# A nanobody against an HPt domain

A histidine, the amino acid for which histidine phosphotransfer domains are named, sits beside a phenylalanine on the helical surface we are looking at today. Our target is an HPt domain-containing protein from Paracoccaceae, and our binder is a nanobody of 114 residues.

Here is the target: MIDWARIEELKAEVGEDAVAEVVEIFFEEVDEAMAALGSAGTPDALADALHFLKGSAQNVGMSDVAGACAAQEVDVRAGRRTAVDLPAIQTALRSARTELIQRLP

And here is the starting nanobody: QVQLVETGGGLVQPGGSLRLSCTASGFTISGRIGTWYRQAPGKQRELVAVIGGNGGSTNYTDSVRGRFTISRDNTKNMVYLQMNSLKPEDTAVYYCNVIGLDSWGQGTQVTVSS

Backbone model:
Amino acid sequence: MIDWARIEELKAEVGEDAVAEVVEIFFEEVDEAMAALGSAGTPDALADALHFLKGSAQNVGMSDVAGACAAQEVDVRAGRRTAVDLPAIQTALRSARTELIQRLP
Amino acid sequence: QVQLVETGGGLVQPGGSLRLSCTASGFTISGRIGTWYRQAPGKQRELVAVIGGNGGSTNYTDSVRGRFTISRDNTKNMVYLQMNSLKPEDTAVYYCNVIGLDSWGQGTQVTVSS
């Protein structure tokens, strides 16, 4: 699910002609955040990586990814979760990326 | 107090080079996507270059691709724009920013003229 209101905010921020250039950087930021998530070795590192991925996903309107990260972050910080559901996040990310790319110029 | 200060502009001949610097204060730029824009007289401000929060990824508008290089130094809270092979069309006031910030510096004037 893409937050298209966020995409409109981004267009206003950078100009319609530049949205694609900026969105590609956000995809790379999300990819880096996913790698950090997969390599986190402590609960604090895991929570920080989830927080970072949540923020990166919100910047490009990937609301389902951000929501999944937020829920798991809360559980990790509360001590209720010690491992991330990576397949769920990866699936949401793939769907959101496909939707976003199809709708951008 | 959030502040962005652009420096390094000046007058240069076509084909010359300039290096712009952006100093951020009142907030930390690490992890934020950095940007450079320019605004020529009578025109809208346009994005020139963008850099990922950790500096690994960059992108550019077509008109400057291959000539300009954006970089950053997160330990100094700075973003840079190296401008090579400058053309008269590059004449503008240059502004730095980060995505999501609604505060602007005064910019730095770049003039490319014979």

Every structure and binding effect I describe is computed, and none is measured. Numbering runs sequentially along each chain, with no antibody scheme. Substitutions are always in the binder, and each mutant is built from the best design so far, which we call the reference.

At the outset, the binder's CDR2 lies along target Glu21, Ile25, Glu28 and Glu29. Its CDR3 meets target Leu10, Glu13 and Val22, while framework residues Tyr37 and Leu47 cover target Val14 and Ala18.

1. Swapped into the reference, I33V+N59Y+G100A impairs predicted binding. Val33 in CDR1 sits closer to the target than isoleucine does, and Tyr59 in CDR2 trades target Glu21 and Ile25 for Val14, Ala18 and Val22. But the pose shifts, and backbone hydrogen bonds from binder positions 53 and 100 to target Glu29 and Glu13 disappear. Those losses may outweigh the new packing.

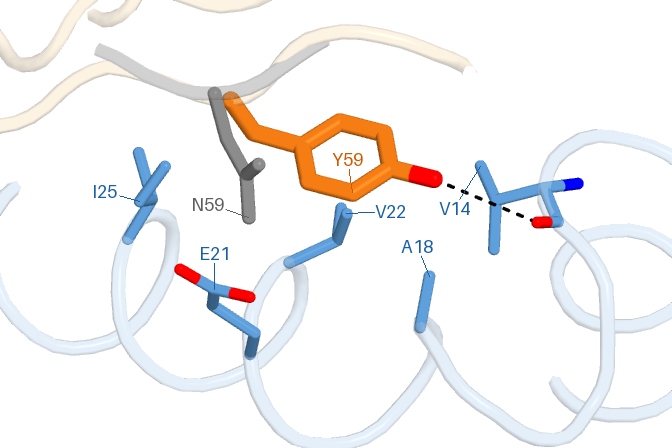
N59Y near target Val14, Ala18, Glu21, Val22 and Ile25, with the old binder overlaid on the new pose, the old side chain gray, the new one orange and target residues blue. These views use one predicted model apiece and draw its polar contacts as dashes; only those that persist from model to model count as bonds in the text.

2. The S57N+L101Y mutant is predicted to be the weaker binder. In the reference, Ser57 of CDR2 rests against target Ile25 and hydrogen-bonds to Glu28, while Leu101 of CDR3 only grazes target Glu13. The mutant has no reliable placement, so we cannot tell which larger side chain is responsible.

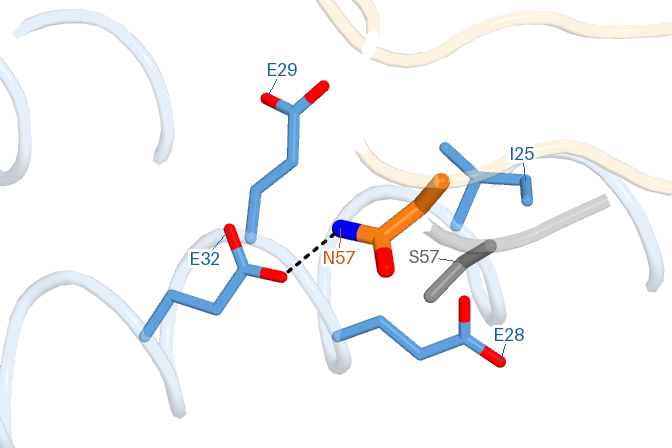
S57N beside target Ile25, Glu28, Glu29 and Glu32.

3. We assess G52H+S57L, and the modelled binder falls far below the reference. Gly52 in CDR2 lies just off target Ile25 and Glu29, where a ring may not fit, and leucine lacks the hydroxyl that Ser57 offers target Glu28. Both explanations are inferences, since the pose is uncertain.

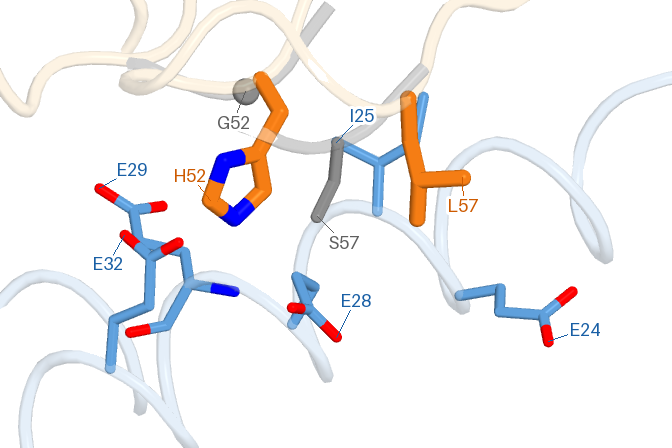
S57L and G52H near target Ile25, Glu28 and Glu29.

4. Introducing S57Q+I99V+G100K sharply impairs predicted binding. This alters the serine facing target Glu28, the isoleucine against target Leu10 and Val22, and the glycine whose backbone bonds to target Glu13. Lysine might seem suited to that acidic neighbor, but no trustworthy complex emerges.

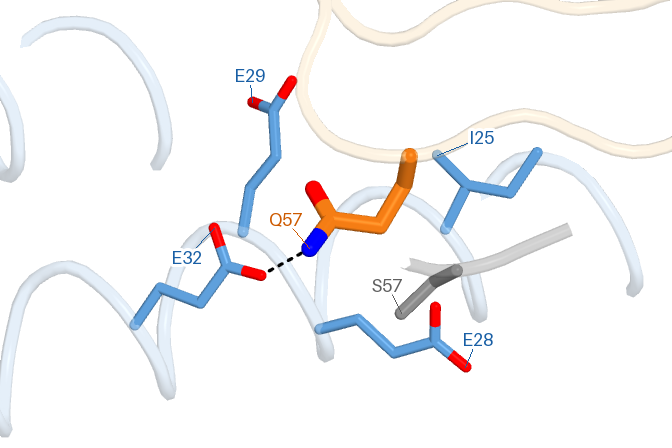
S57Q beside target Ile25, Glu28, Glu29 and Glu32.

5. The G53S+I99V mutant is expected to bind about as well as the reference. Ser53 in CDR2 keeps the backbone bond to target Glu29 and adds a side-chain bond, while the shorter Val99 loosens its hold on target Leu10 and Val22. Perhaps gain and loss cancel. We keep the starting design.

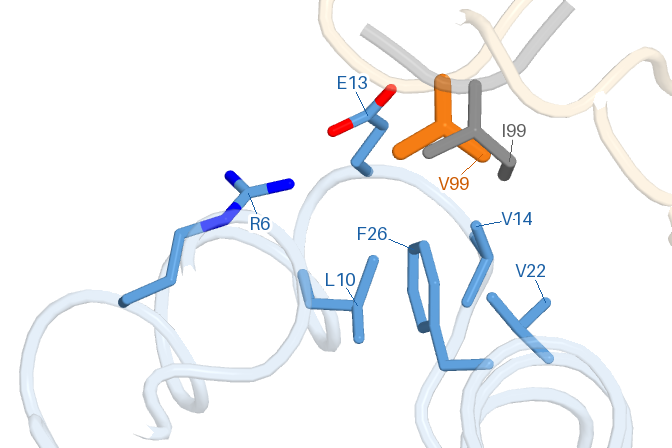
I99V among target Leu10, Val14, Val22 and Phe26.

6. Next we assess N59K+I99K, which underperforms the reference by a wide computed margin. Binder Asn59 normally touches target Glu21 and Ile25, and Ile99 occupies a hydrophobic patch. The mutant's position is unresolved, but burying a charge beside target Leu10 would plausibly be costly, even on so acidic a protein.

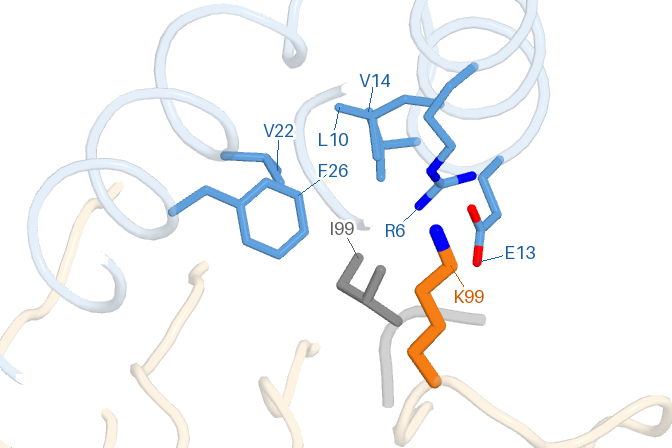
I99K, laid onto the earlier pose, near target Leu10, Glu13, Val22 and Phe26.

7. Swapped into the reference, I33T+G53N+N59F boosts predicted binding. Thr33 settles against target Phe26. Asn53 retains the backbone bond to target Glu29, lies against Phe52, and hydrogen-bonds to the Phe52 backbone and Ser56, so its amide seems well suited to bridging two helices. Phe59 covers target Ala18 and Glu21, and binder Asn54 gains a bond to target Glu32. We cannot divide the credit, and all three substitutions enter the reference.

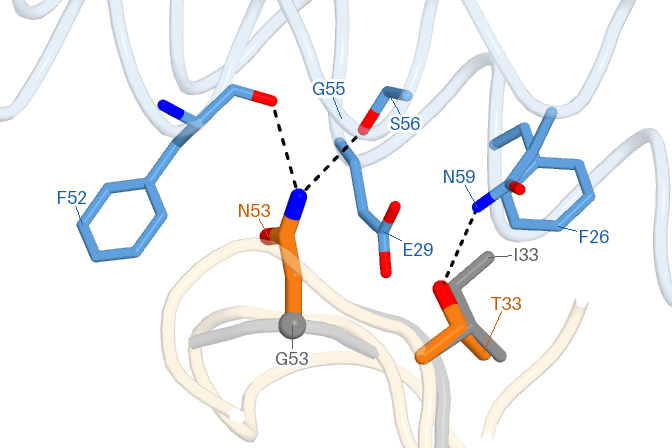
G53N and I33T near target Phe26, Glu29, Phe52 and Ser56, with the old binder overlaid on the new pose.

8. The G52F+N53F mutant is predicted to be much the weaker binder. Phe52 of the binder reaches target Val22, Ile25, Phe26 and Glu29, but Phe53 gives up the asparagine's side-chain hydrogen bonds. Binder Val50 and Ser57 also lose target Ile25, and the serine's bond to Glu28 breaks. The rings probably pry CDR2 away from the helix.

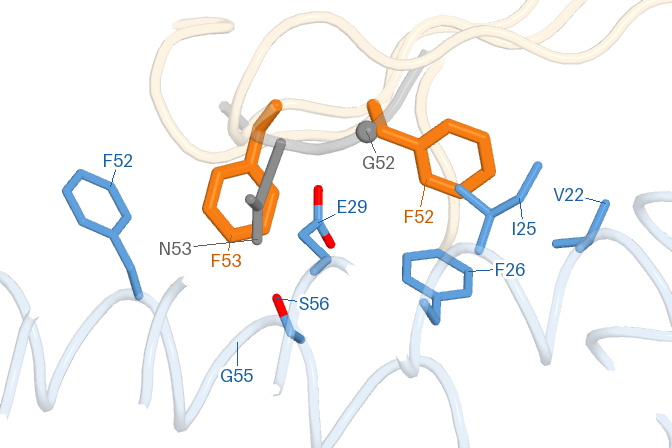
N53F and G52F among target Ile25, Phe26, Glu29, Phe52 and Ser56.

9. We assess F59L+I99Q, and its predicted binding falls far short of the reference. Leucine removes the ring over target Ala18 and Glu21, and glutamine puts a polar group where Ile99 now meets target Leu10, Phe26 and Asn59. Lost hydrophobic contact is a reasonable guess, though there is no dependable pose to inspect.

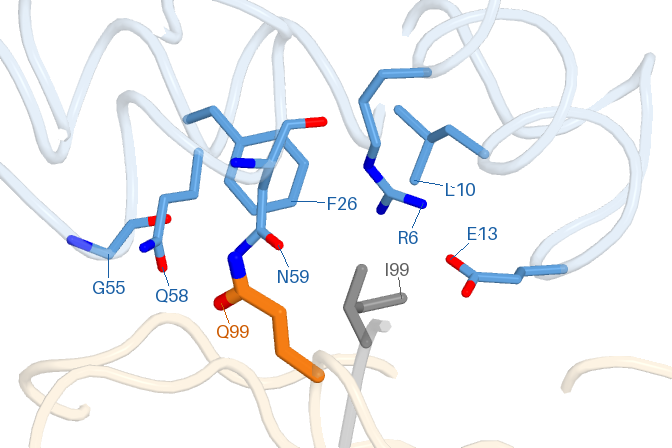
I99Q, laid onto the earlier pose, near target Leu10, Phe26 and Asn59.

10. Adding G31Y+G100N strengthens predicted binding. In CDR1, Tyr31 lies against target His51, the histidine we began with, and Phe52, both of which glycine only skims. Asn100 preserves the backbone bond to target Glu13 and reaches Arg6. Either added contact could help, and the pair carries forward.

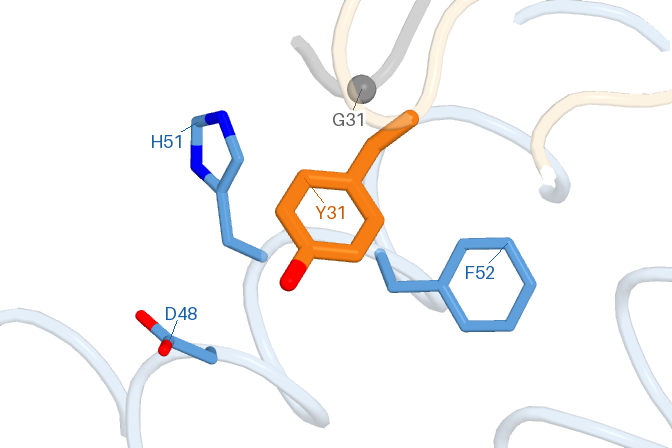
G31Y beside target Asp48, His51 and Phe52.

11. The N53R+F59Y+I99R mutant is expected to bind far more weakly. It replaces the amide at target Glu29 and Phe52, adds a hydroxyl to the ring over target Ala18, and brings charge to the patch at target Leu10 and Phe26. Its placement is doubtful, but the trouble may again include charge at binder position 99.

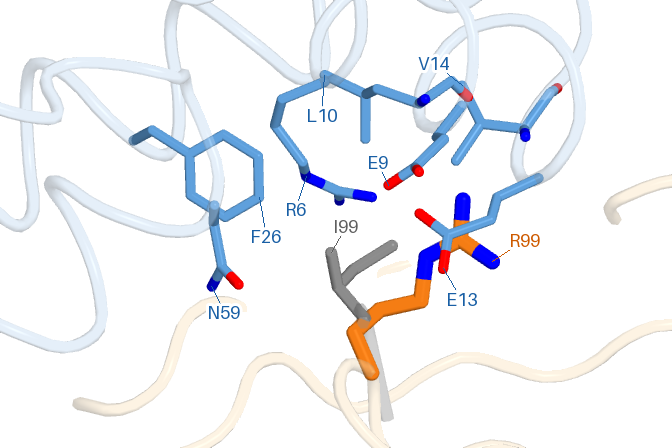
I99R, laid onto the earlier pose, near target Leu10, Glu13 and Phe26.

12. We assess Y31G+D102K, and the modelled binder outperforms the reference. Restoring glycine gives up the ring's contacts, while the backbone of binder Ser30 gains a hydrogen bond to target His51. In CDR3, Asp102 has no lasting partner, whereas Lys102 forms a salt bridge with target Glu9, despite the like charge of nearby Arg6. That bridge may explain the gain, though it is not tested alone. This becomes the reference, so Tyr31 appears dispensable.

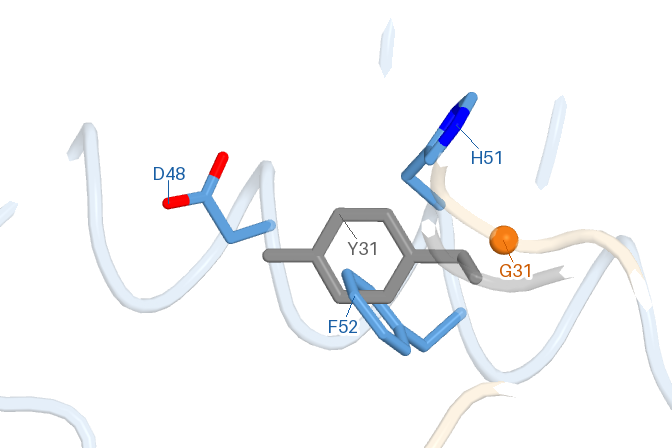
Y31G beside target Asp48, His51 and Phe52.

13. Swapped into the reference, N53S+F59L+L101I greatly impairs predicted binding. Ser53 bonds to target Glu29 but drops the hydrogen bonds to Phe52 and Ser56. Leu59 exchanges target Ala18 for Ile25, and Ile101 makes no lasting contact. Binder Ser30 and Thr33 lose their bonds to target His51 and Asn59, and a new salt bridge from Lys102 to target Glu13 apparently cannot compensate.

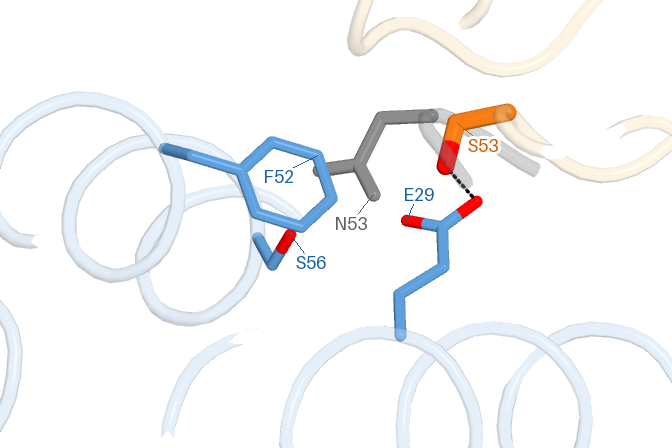
N53S beside target Glu29, Phe52 and Ser56.

14. The G31T+G52I mutant is predicted to be far the weaker binder. Both glycines lie close to the target, one by His51 and Phe52, the other by Ile25 and Glu29. The pose is unreliable. Because position 31 has accommodated tyrosine, I suspect crowding at binder position 52.

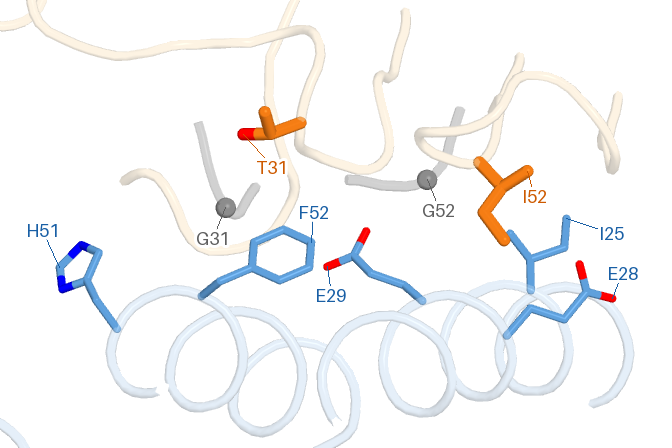
G52I and G31T near target Ile25, Glu29, His51 and Phe52.

15. We assess N53I+S57H+N100W, which falls well below the reference in computed binding. His57 bonds to target Glu28 and Glu32, and Trp100 spreads across target Arg6, Glu9, Leu10 and Asn59. Yet the hydrogen bonds from Asn100 to target Arg6 and Glu13 vanish, as do those from the Asn53 side chain, and binder Val50 leaves target Ile25. Broader contact seems a poor exchange for these particular interactions.

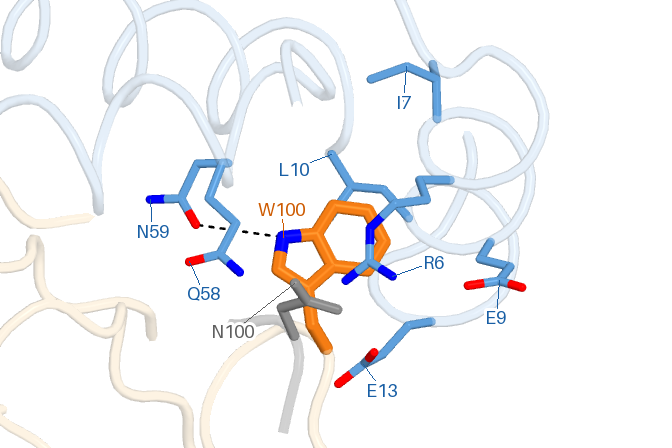
N100W among target Arg6, Glu9, Leu10, Glu13 and Asn59.

16. Introducing I99Y+N100H severely impairs predicted binding. The pose shifts, leaving Tyr99 without a steady partner in place of isoleucine's contacts with target Leu10, Phe26 and Asn59. His100 bonds to target Glu29 instead of Arg6 and Glu13, and binder Ser30 and Tyr37 lose their hydrogen bonds. The two rings may be too bulky for the original seating of CDR3.

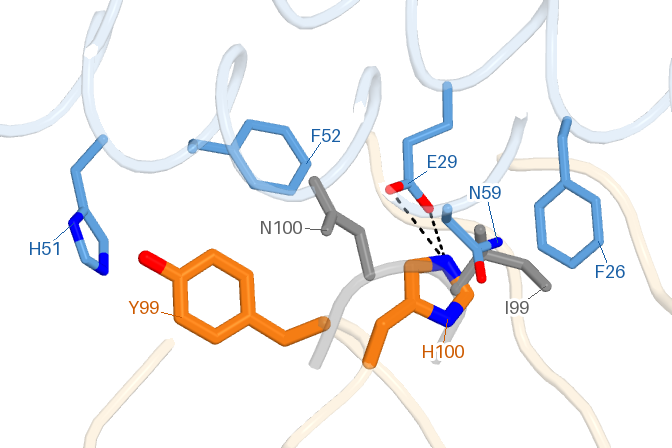
I99Y and N100H near target Phe26, Glu29 and Phe52, with the old binder overlaid on the new pose.

Our best design is therefore mutant 12, carrying I33T+G53N+N59F+G100N+D102K relative to the start. It is predicted to bind far better than the starting nanobody, with a confidently modelled interface.

Here is its sequence: QVQLVETGGGLVQPGGSLRLSCTASGFTISGRTGTWYRQAPGKQRELVAVIGNNGGSTFYTDSVRGRFTISRDNTKNMVYLQMNSLKPEDTAVYYCNVINLKSWGQGTQVTVSS

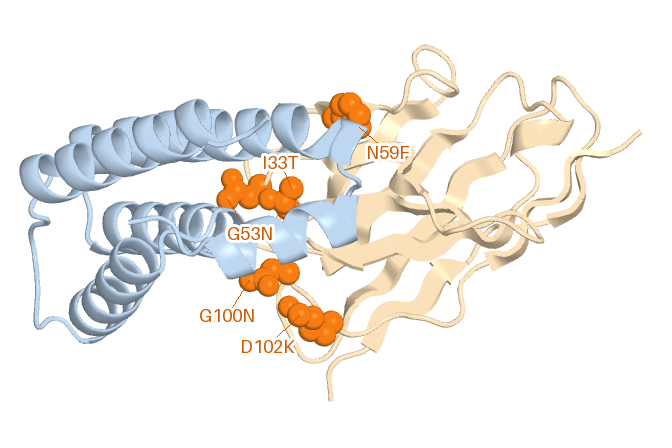
The final complex, with the target pale blue, the binder pale orange and side chains that differ from the start as orange spheres.

So what does this target want? The predictions favor a hydrophobic center: binder Ile99 against target Leu10 and Phe26, Val50 against Ile25, Leu47 against Val14, and Phe59 over Ala18 and Glu21. Around it, they favor compact hydrogen-bonding side chains. Binder Asn53 links target Glu29 to Phe52 and Ser56, Thr33 meets Glu29 and Asn59, Asn54 meets Glu32, Ser57 meets Glu28, and Asn100 meets Arg6 and Glu13. At the edge, they favor a positive residue at binder position 102, facing target Glu9.

The predictions argue against bulk at binder position 52, anything larger than serine at 57, charged, polar or aromatic replacements at 99, and rings at 100. These lessons come from combined substitutions, so each is provisional. Together they favor additions that preserve the existing pose and its hydrogen bonds over large side chains that simply touch more of the target.